Reading a minibinder interface through single substitutions

The target is a chalcone isomerase domain-containing protein from Enterobacterales. Its site centres on a stretch of strand and loop bearing two aromatic side chains and a proline, with charged residues nearby.

Target sequence: MKKWLLLLLLCSPLTQAADWLRWQTVGQATLTWGPFTVYDSQLLTPGGRWQAQQWPLALVITYRRDISRQDLLDATLEQWQAQKTGTPDQRQQWLKTLATVWPDVSPGDRLAFQGDAGGGQFYWQDAGTQAAIRPVGPRFDTAFRDAFLNIWLSPQSTYPDIRRELTGGE

The starting design is a helical minibinder of 74 residues: FAEMFKLIDNSENIEDEGIIQYIITRFRKLLGMKSSMEELDILEAYLRGVKNERIRNILLRLTEEKRRAVAAAQ

Backbone model:
Amino acid sequence: MKKWLLLLLLCSPLTQAADWLRWQTVGQATLTWGPFTVYDSQLLTPGGRWQAQQWPLALVITYRRDISRQDLLDATLEQWQAQKTGTPDQRQQWLKTLATVWPDVSPGDRLAFQGDAGGGQFYWQDAGTQAAIRPVGPRFDTAFRDAFLNIWLSPQSTYPDIRRELTGGE
Amino acid sequence: FAEMFKLIDNSENIEDEGIIQYIITRFRKLLGMKSSMEELDILEAYLRGVKNERIRNILLRLTEEKRRAVAAAQ
């Protein structure tokens, strides 16, 4: 009886534990390439306000066109190189890990990253399945968390309008 | 690619060969991505509004090459 009751109690809850789903929107922004909408993005925090190095937060990206995994990886590397983020070895290790995490994306798919004081976690939702958004890949450390989020949130971001819209609507 | 499109939008008086070659190189990378015929139609319509004739004509030619490649793969 005790063993079976414990197993039944452990079966269900972890698949729905994306805390950021109930958080407040800080801001939102759209990336475009000329005539194309590439993705919409949204920054979330529990209180709806953002400050640098204040955790937790979530960055939620909703794609608006097909992008291959390799193109996502190439774009990320380009941003890290432009900001001189990390060493070449760190970038390559991060890209190797991301290649096991990130899918090809299609319009409506969501990829989110929750950052907290100890690092962060990606979440994924395939728009075609109506499945709940779920964690994907390993937990990342604070060096990766900063490297990834600083693409958009650093004062040195190459997307200054997006940074402003994500962070400063309040 | 946003930077490339900003250069194209503001290209009317661009004559610097280095800038033009940067635009062409970045545009070839964009066309190397997976593209639908609909996206190529949108891109051609955008390019026809580009005021710099040399840049417009080069980029339209590259876009037509991609269209033929996409059609051949179907």
């Amino acid at each position: 009886m005790k063993k079976w009751l414990l197993l039944l109690l452990l079966c269900s809850p972890l698949t729905q534990a994306a805390d950021w789903l109930r958080w407040q929107t800080v801001g939102q922004a759209t990336l475009t390439w000329g005539p194309f909408t590439v993705y919409d993005s949204q920054l979330l925090t529990p209180g709806g306000r953002w400050q640098a190095q204040q955790w937790p937060l979530a960055l939620v990206i909703t794609y608006r066109r097909d992008i291959s995994r390799q193109d996502l990886l190439d774009a990320t590397l380009e941003q890290w190189q432009a900001q001189k983020t990390g060493t070449p070895d760190q970038r390559q290790q991060w890209l190797k890990t991301l290649a096991t995490v990130w899918p090809d994306v299609s319009p409506g798919d969501r990829l989110a990253f929750q950052g907290d004081a100890g690092g962060g976690q990606f979440y994924w939702q395939d728009a075609g399945t109506q499945a709940a958004i779920r964690p994907v890949g390993p937990r990342f450390d604070t060096a990766f968390r900063d490297a990834f989020l600083n693409i958009w949130l650093s004062p040195q971001s190459t997307y200054p309008d997006i940074r402003r819209e994500l962070t400063g609507g309040e | 690619f946003a930077e490339m499109f900003k250069l194209i939008d503001n290209s009317e008086n661009i004559e610097d060969e280095g800038i033009i070659q940067y635009i062409i190189t970045r545009f070839r990378k964009l066309l190397g991505m997976k593209s639908s015929m609909e996206e190529l139609d949108i891109l051609e319509a955008y390019l026809r509004g580009v005021k710099n004739e040399r840049i417009r004509n080069i980029l339209l030619r590259l876009t037509e090459e991609k269209r033929r490649a996409v059609a051949a793969a179907q």

Every structure here is computed, and every outcome is a prediction of how binding changes, with nothing measured. Each step makes one substitution in the template, meaning the best design so far.

At the outset, binder F1, F5, L30 and M33 gather around target W33, while binder E39, I42, L43 and Y46, all in the third helix, meet target P35 or F36. Salt bridges join binder R26 to target E78 and binder E39 to target R65.

What does M4F do? Binder M4 lies in the first helix and makes no lasting contact with the target.

Result: the predicted effect is neutral, and the template stays. F4 finds no steady partner either. Elsewhere, binder F5 gains contact with target F36 and binder K34 with target D66, without evident benefit.

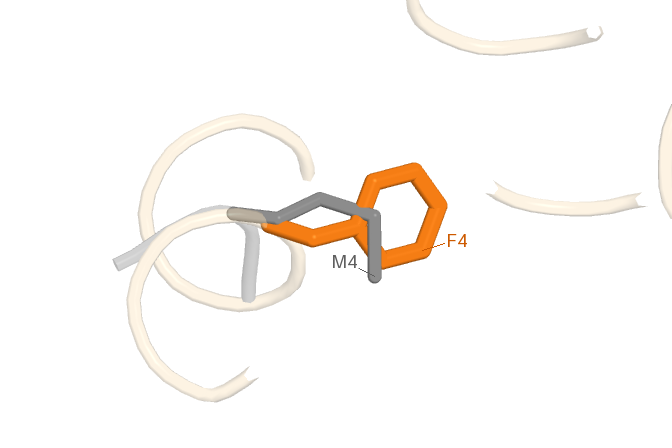
M4F, with no target residue near enough to draw; in the close-ups the old side chain is gray, the new one orange and target residues blue. Throughout, dashed lines are the polar contacts of just the one model drawn; the text counts only contacts that most of the models share.

How does R26H fare? Binder R26, in the second helix, forms the salt bridge with target E78.

Result: predicted affinity is about the same, so the arginine is kept. The shorter, mostly uncharged histidine holds no steady contact with the target. The contacts do not explain why losing the bridge costs so little here.

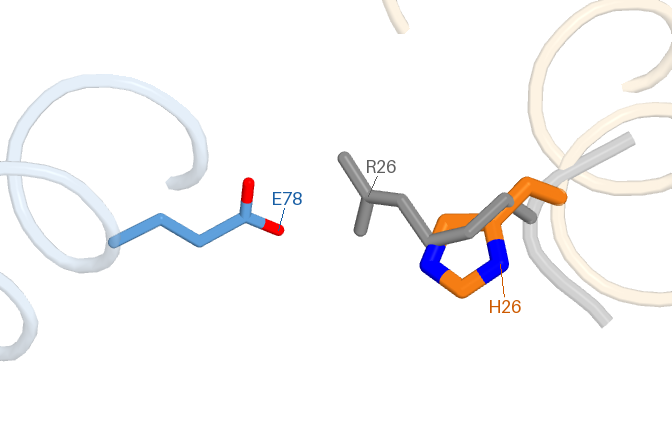
R26H beside target E78.

What follows from F5Q? Binder F5, in the first helix, lies against target W33, G34 and P35.

Result: the predicted effect is strongly negative, and the substitution is dropped. The variant cannot be placed on the target with confidence. A polar amide is probably a poor replacement for a ring that covers a tryptophan, a glycine and a proline together.

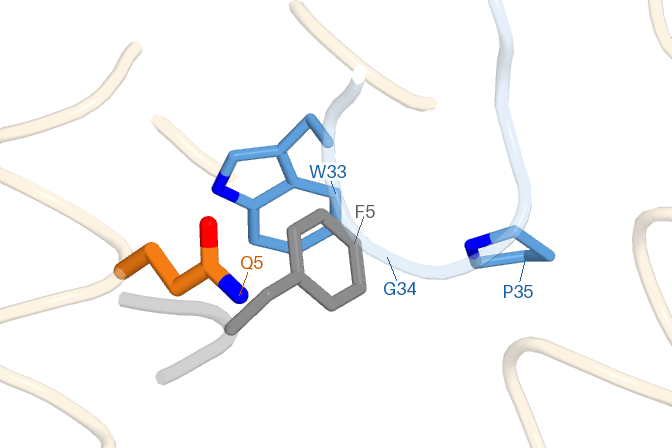
F5Q with target W33, G34 and P35.

What happens with L30F? Binder L30 sits in the second helix and touches target W33.

Result: predicted affinity is far higher, and this design becomes the template. F30 keeps the contact with target W33 and also reaches target F36. The larger, flat side chain probably fills space that leucine leaves open, engaging both target aromatics from one position.

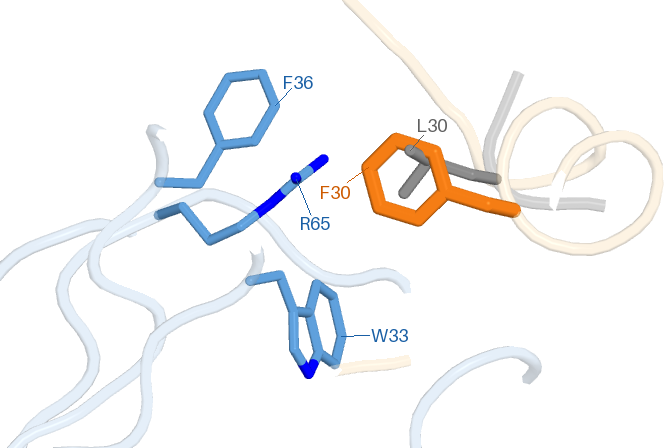
L30F with target W33, F36 and R65.

Where does F30Y lead? It adds a hydroxyl to the binder ring that now rests against target W33 and F36.

Result: the variant is inferior by the score, and F30 remains. Y30 keeps both aromatic contacts and adds a hydrogen bond to target R65. That bond may not repay the cost of taking the hydroxyl out of water, a reminder that an extra contact need not be a gain.

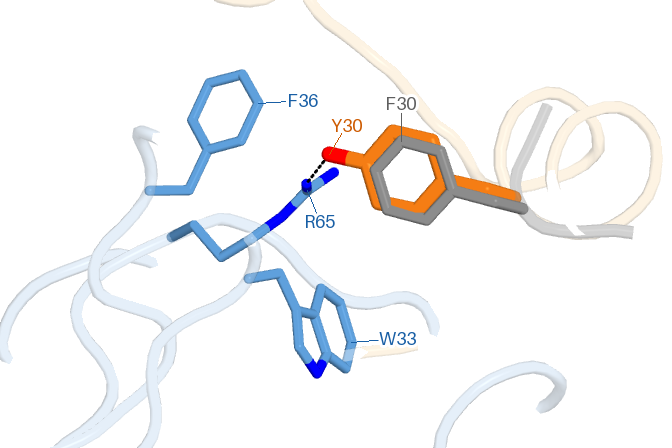
F30Y with target W33, F36 and R65.

What is the effect of R26L? In the template carrying F30, binder R26 still pairs with target E78.

Result: predicted affinity is lower, and the template is unchanged. L26 has no stable target contact. Leucine suits a helix but offers nothing to a carboxylate, so the missing charge pair is a plausible cause.

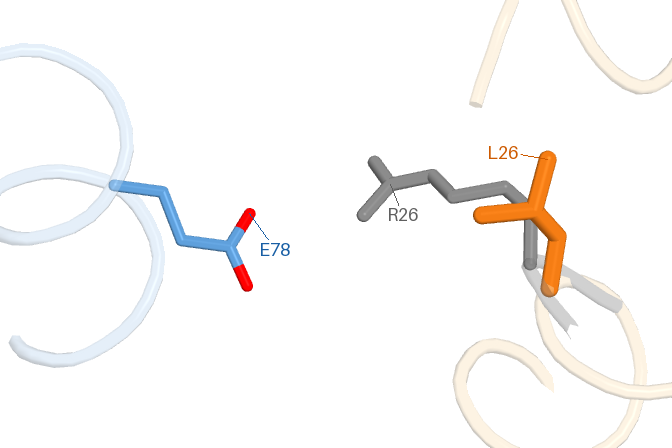
R26L beside target E78.

How does E39D compare? Binder E39, in the third helix, leans on target F36 and bridges to target R65.

Result: the two are level by the score, and E39 stays. Aspartate is one methylene shorter yet preserves both interactions, which suggests some latitude in reach here.

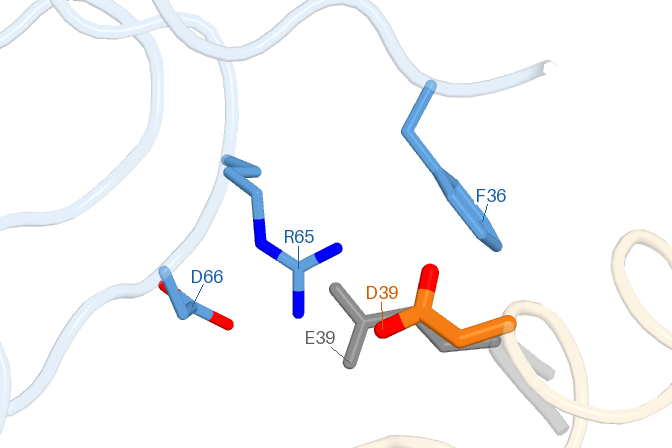
E39D with target F36, R65 and D66.

What comes of R26G? This step removes the binder side chain that extends from the second helix to target E78.

Result: the predicted effect is negative, so arginine is retained. G26 makes no persistent contact. Glycine may also loosen the helix, but since leucine loses ground too, the absent bridge is the simpler shared explanation.

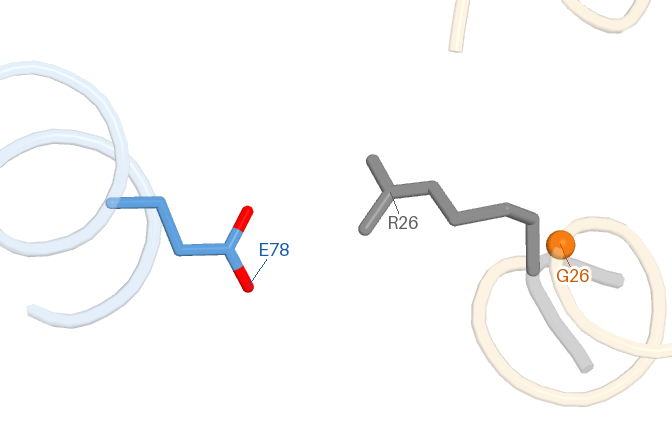
R26G beside target E78.

What does Y46I change? Binder Y46, in the third helix, rests on target P35.

Result: the variant is inferior by the score and is set aside. I46 still touches target P35, while binder F5 gains target F36 and binder K34 gains packing and a salt bridge with target D66. These additions do not compensate. Aromatic faces pair well with proline rings, and a branched aliphatic group probably makes a poorer match.

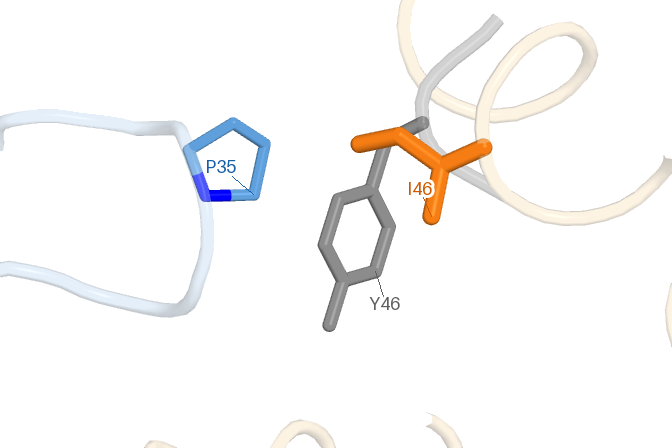
Y46I beside target P35.

What does R26H do now that the template carries F30? The binder arginine being replaced is again paired with target E78.

Result: predicted affinity is lower this time, and R26 stays. As before, H26 has no steady partner. Perhaps the bridge matters more once F30 shapes the fit, though the contacts do not show why. A substitution that is neutral in one design can carry a cost in another.

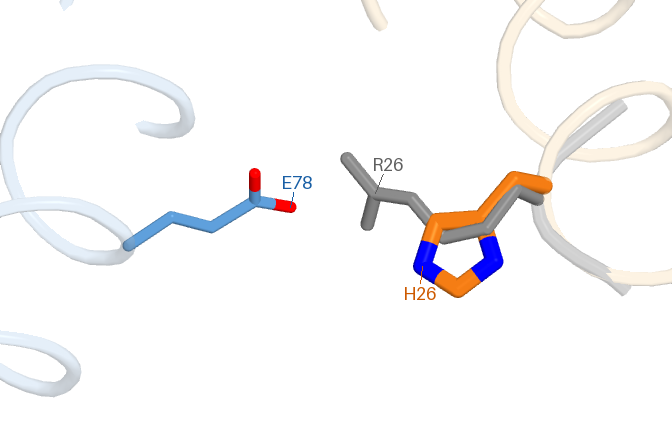
R26H beside target E78.

How does F5K turn out? It puts a flexible, charged chain where the binder's first helix meets target W33, G34 and P35.

Result: the variant is far inferior by the score and is discarded. As with glutamine, no reliable bound arrangement emerges. Losing the ring and bringing a charge to a largely nonpolar patch are both likely to hurt.

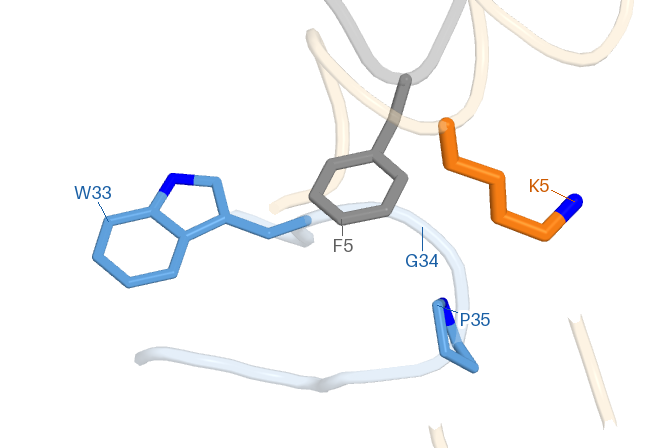
F5K, laid onto the earlier design's pose, with target W33, G34 and P35.

What about I42M? Binder I42, in the third helix, sits against target P35 and F36.

Result: the predicted effect is negative, leaving I42 in place. M42 touches the same two residues, so the contacts alone do not account for the loss. The compact, branched isoleucine may fit more snugly than a flexible methionine.

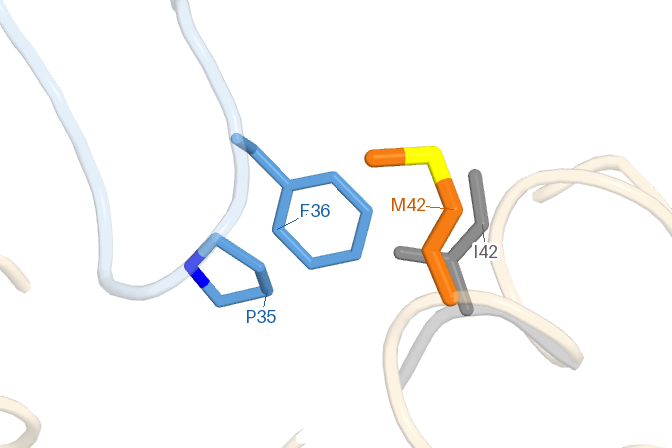
I42M with target P35 and F36.

Where does F5V leave the design? A small hydrophobic side chain replaces the binder ring that spans target W33, G34 and P35.

Result: predicted affinity is far lower, and F5 is kept. V5 reaches target W33 and G34 but not P35, while binder K34 picks up contact with target D66. Taken with glutamine and lysine, valine suggests that being nonpolar is not enough here, and that the ring's size and shape matter.

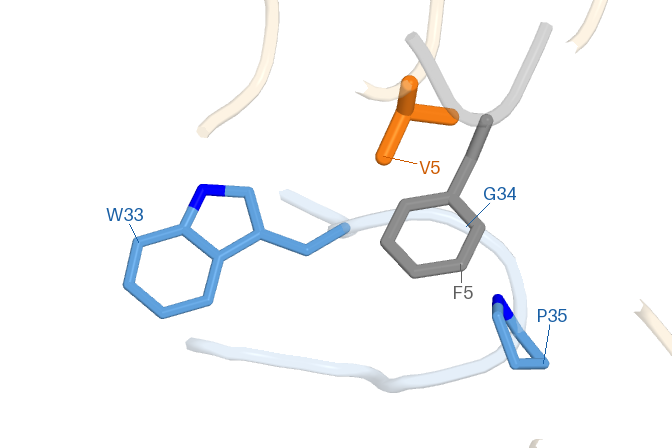
F5V with target W33, G34 and P35.

What does E39Q bring? It removes the charge from the binder residue that touches target F36 and pairs with target R65.

Result: predicted affinity is essentially unchanged, and the template stands. Q39 keeps the contact with target F36 and loses the salt bridge. With aspartate also tolerated, this particular charge pair appears to contribute little.

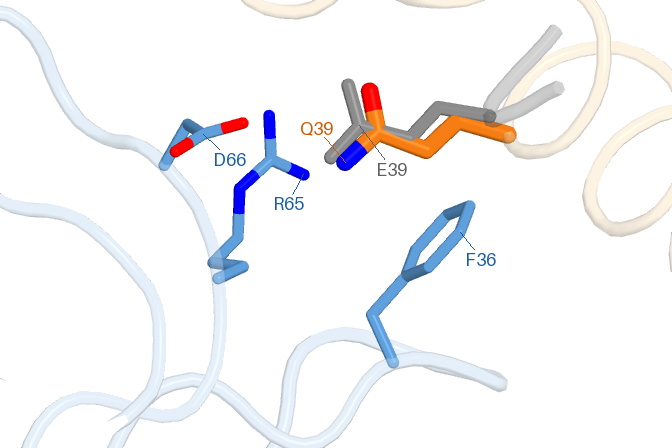
E39Q with target F36, R65 and D66.

How does I42H play out? A polar ring replaces the binder isoleucine lying against target P35 and F36.

Result: the variant is inferior by the score and is not carried forward. H42 touches only target F36. Binder F30 and E39 both lose contact with that ring, although binder F5 gains it, and binder E39 comes close to the like-charged target D66. The substitution seems to disturb packing beyond its own position.

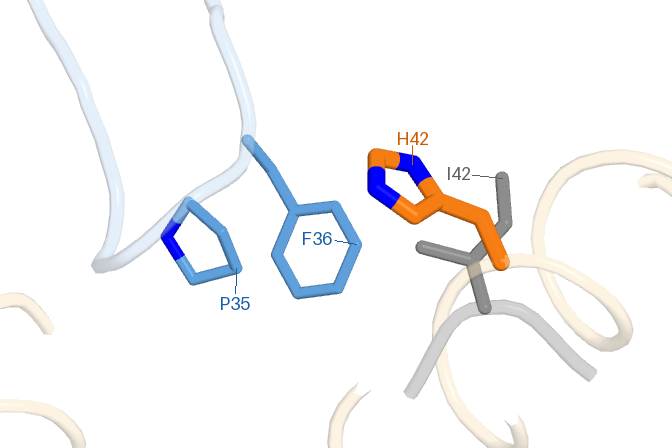
I42H with target P35 and F36.

What happens with S35F? Binder S35, in the loop between the second and third helices, only grazes target R65.

Result: the predicted effect is positive, and the template now carries L30F+S35F. Binder F35 settles against target F36. A loop position that offered little probably now helps bury that aromatic ring.

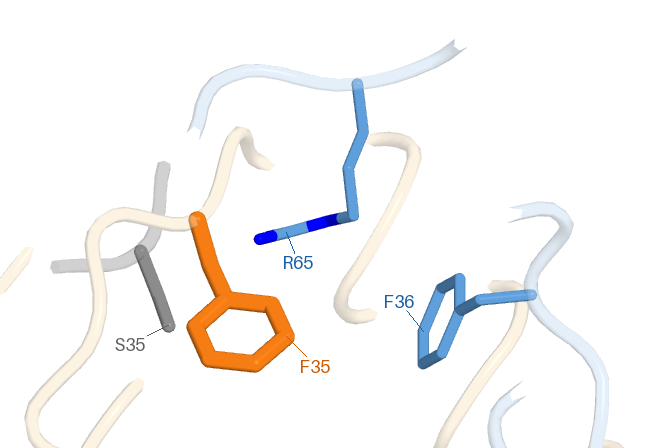
S35F with target F36 and R65.

What is the effect of F1I? Binder F1, in the loop at the start of the chain, touches target W33.

Result: the predicted effect is neutral, and F1 remains. I1 meets the same tryptophan, suggesting that a bulky nonpolar side chain serves here without being aromatic.

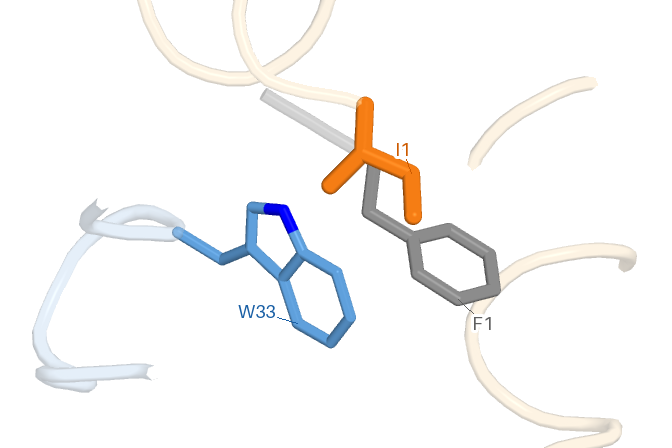
F1I beside target W33.

The best design overall is L30F+S35F, with far higher predicted affinity than the start and a confidently modelled interface.

Final sequence: FAEMFKLIDNSENIEDEGIIQYIITRFRKFLGMKFSMEELDILEAYLRGVKNERIRNILLRLTEEKRRAVAAAQ

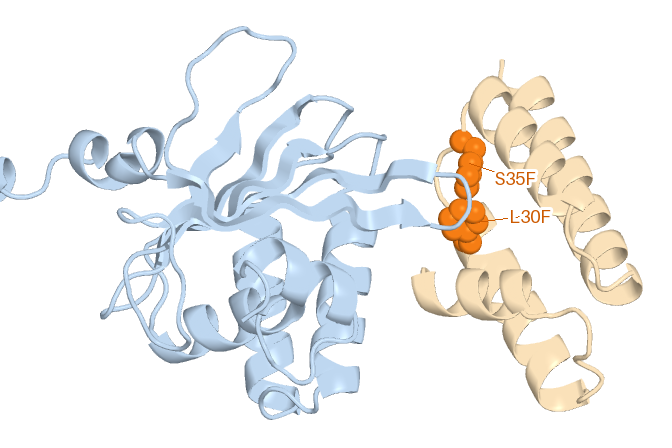
The final complex, with the target pale blue, the binder pale orange and the side chains of L30F+S35F as orange spheres.

The predictions favor a binder that surrounds the target stretch from W33 to F36 with well-fitted nonpolar side chains. Phenylalanine is strongly preferred at binder position 5, which contacts target W33 and G34 in the final model, and at position 30, which spans target W33 and F36. Another phenylalanine at binder position 35 adds to the cover of target F36. Isoleucine at binder position 42 and tyrosine at 46 suit the surface around target P35 better than the alternatives tried.

Among the charged residues, the predictions favor keeping binder R26 opposite target E78 once F30 is present; binder K29 also bridges to that glutamate in the final model. Binder position 39 accepts aspartate or glutamine, and position 1 accepts isoleucine. Binder M33, K34 and L43 also contact the target, but their preferences are untested. The changes predicted to weaken binding, and so to avoid, are a small or polar side chain at binder position 5, a hydroxyl on the ring at 30, methionine or histidine at 42, isoleucine at 46, and loss of the arginine at 26 in a design carrying F30.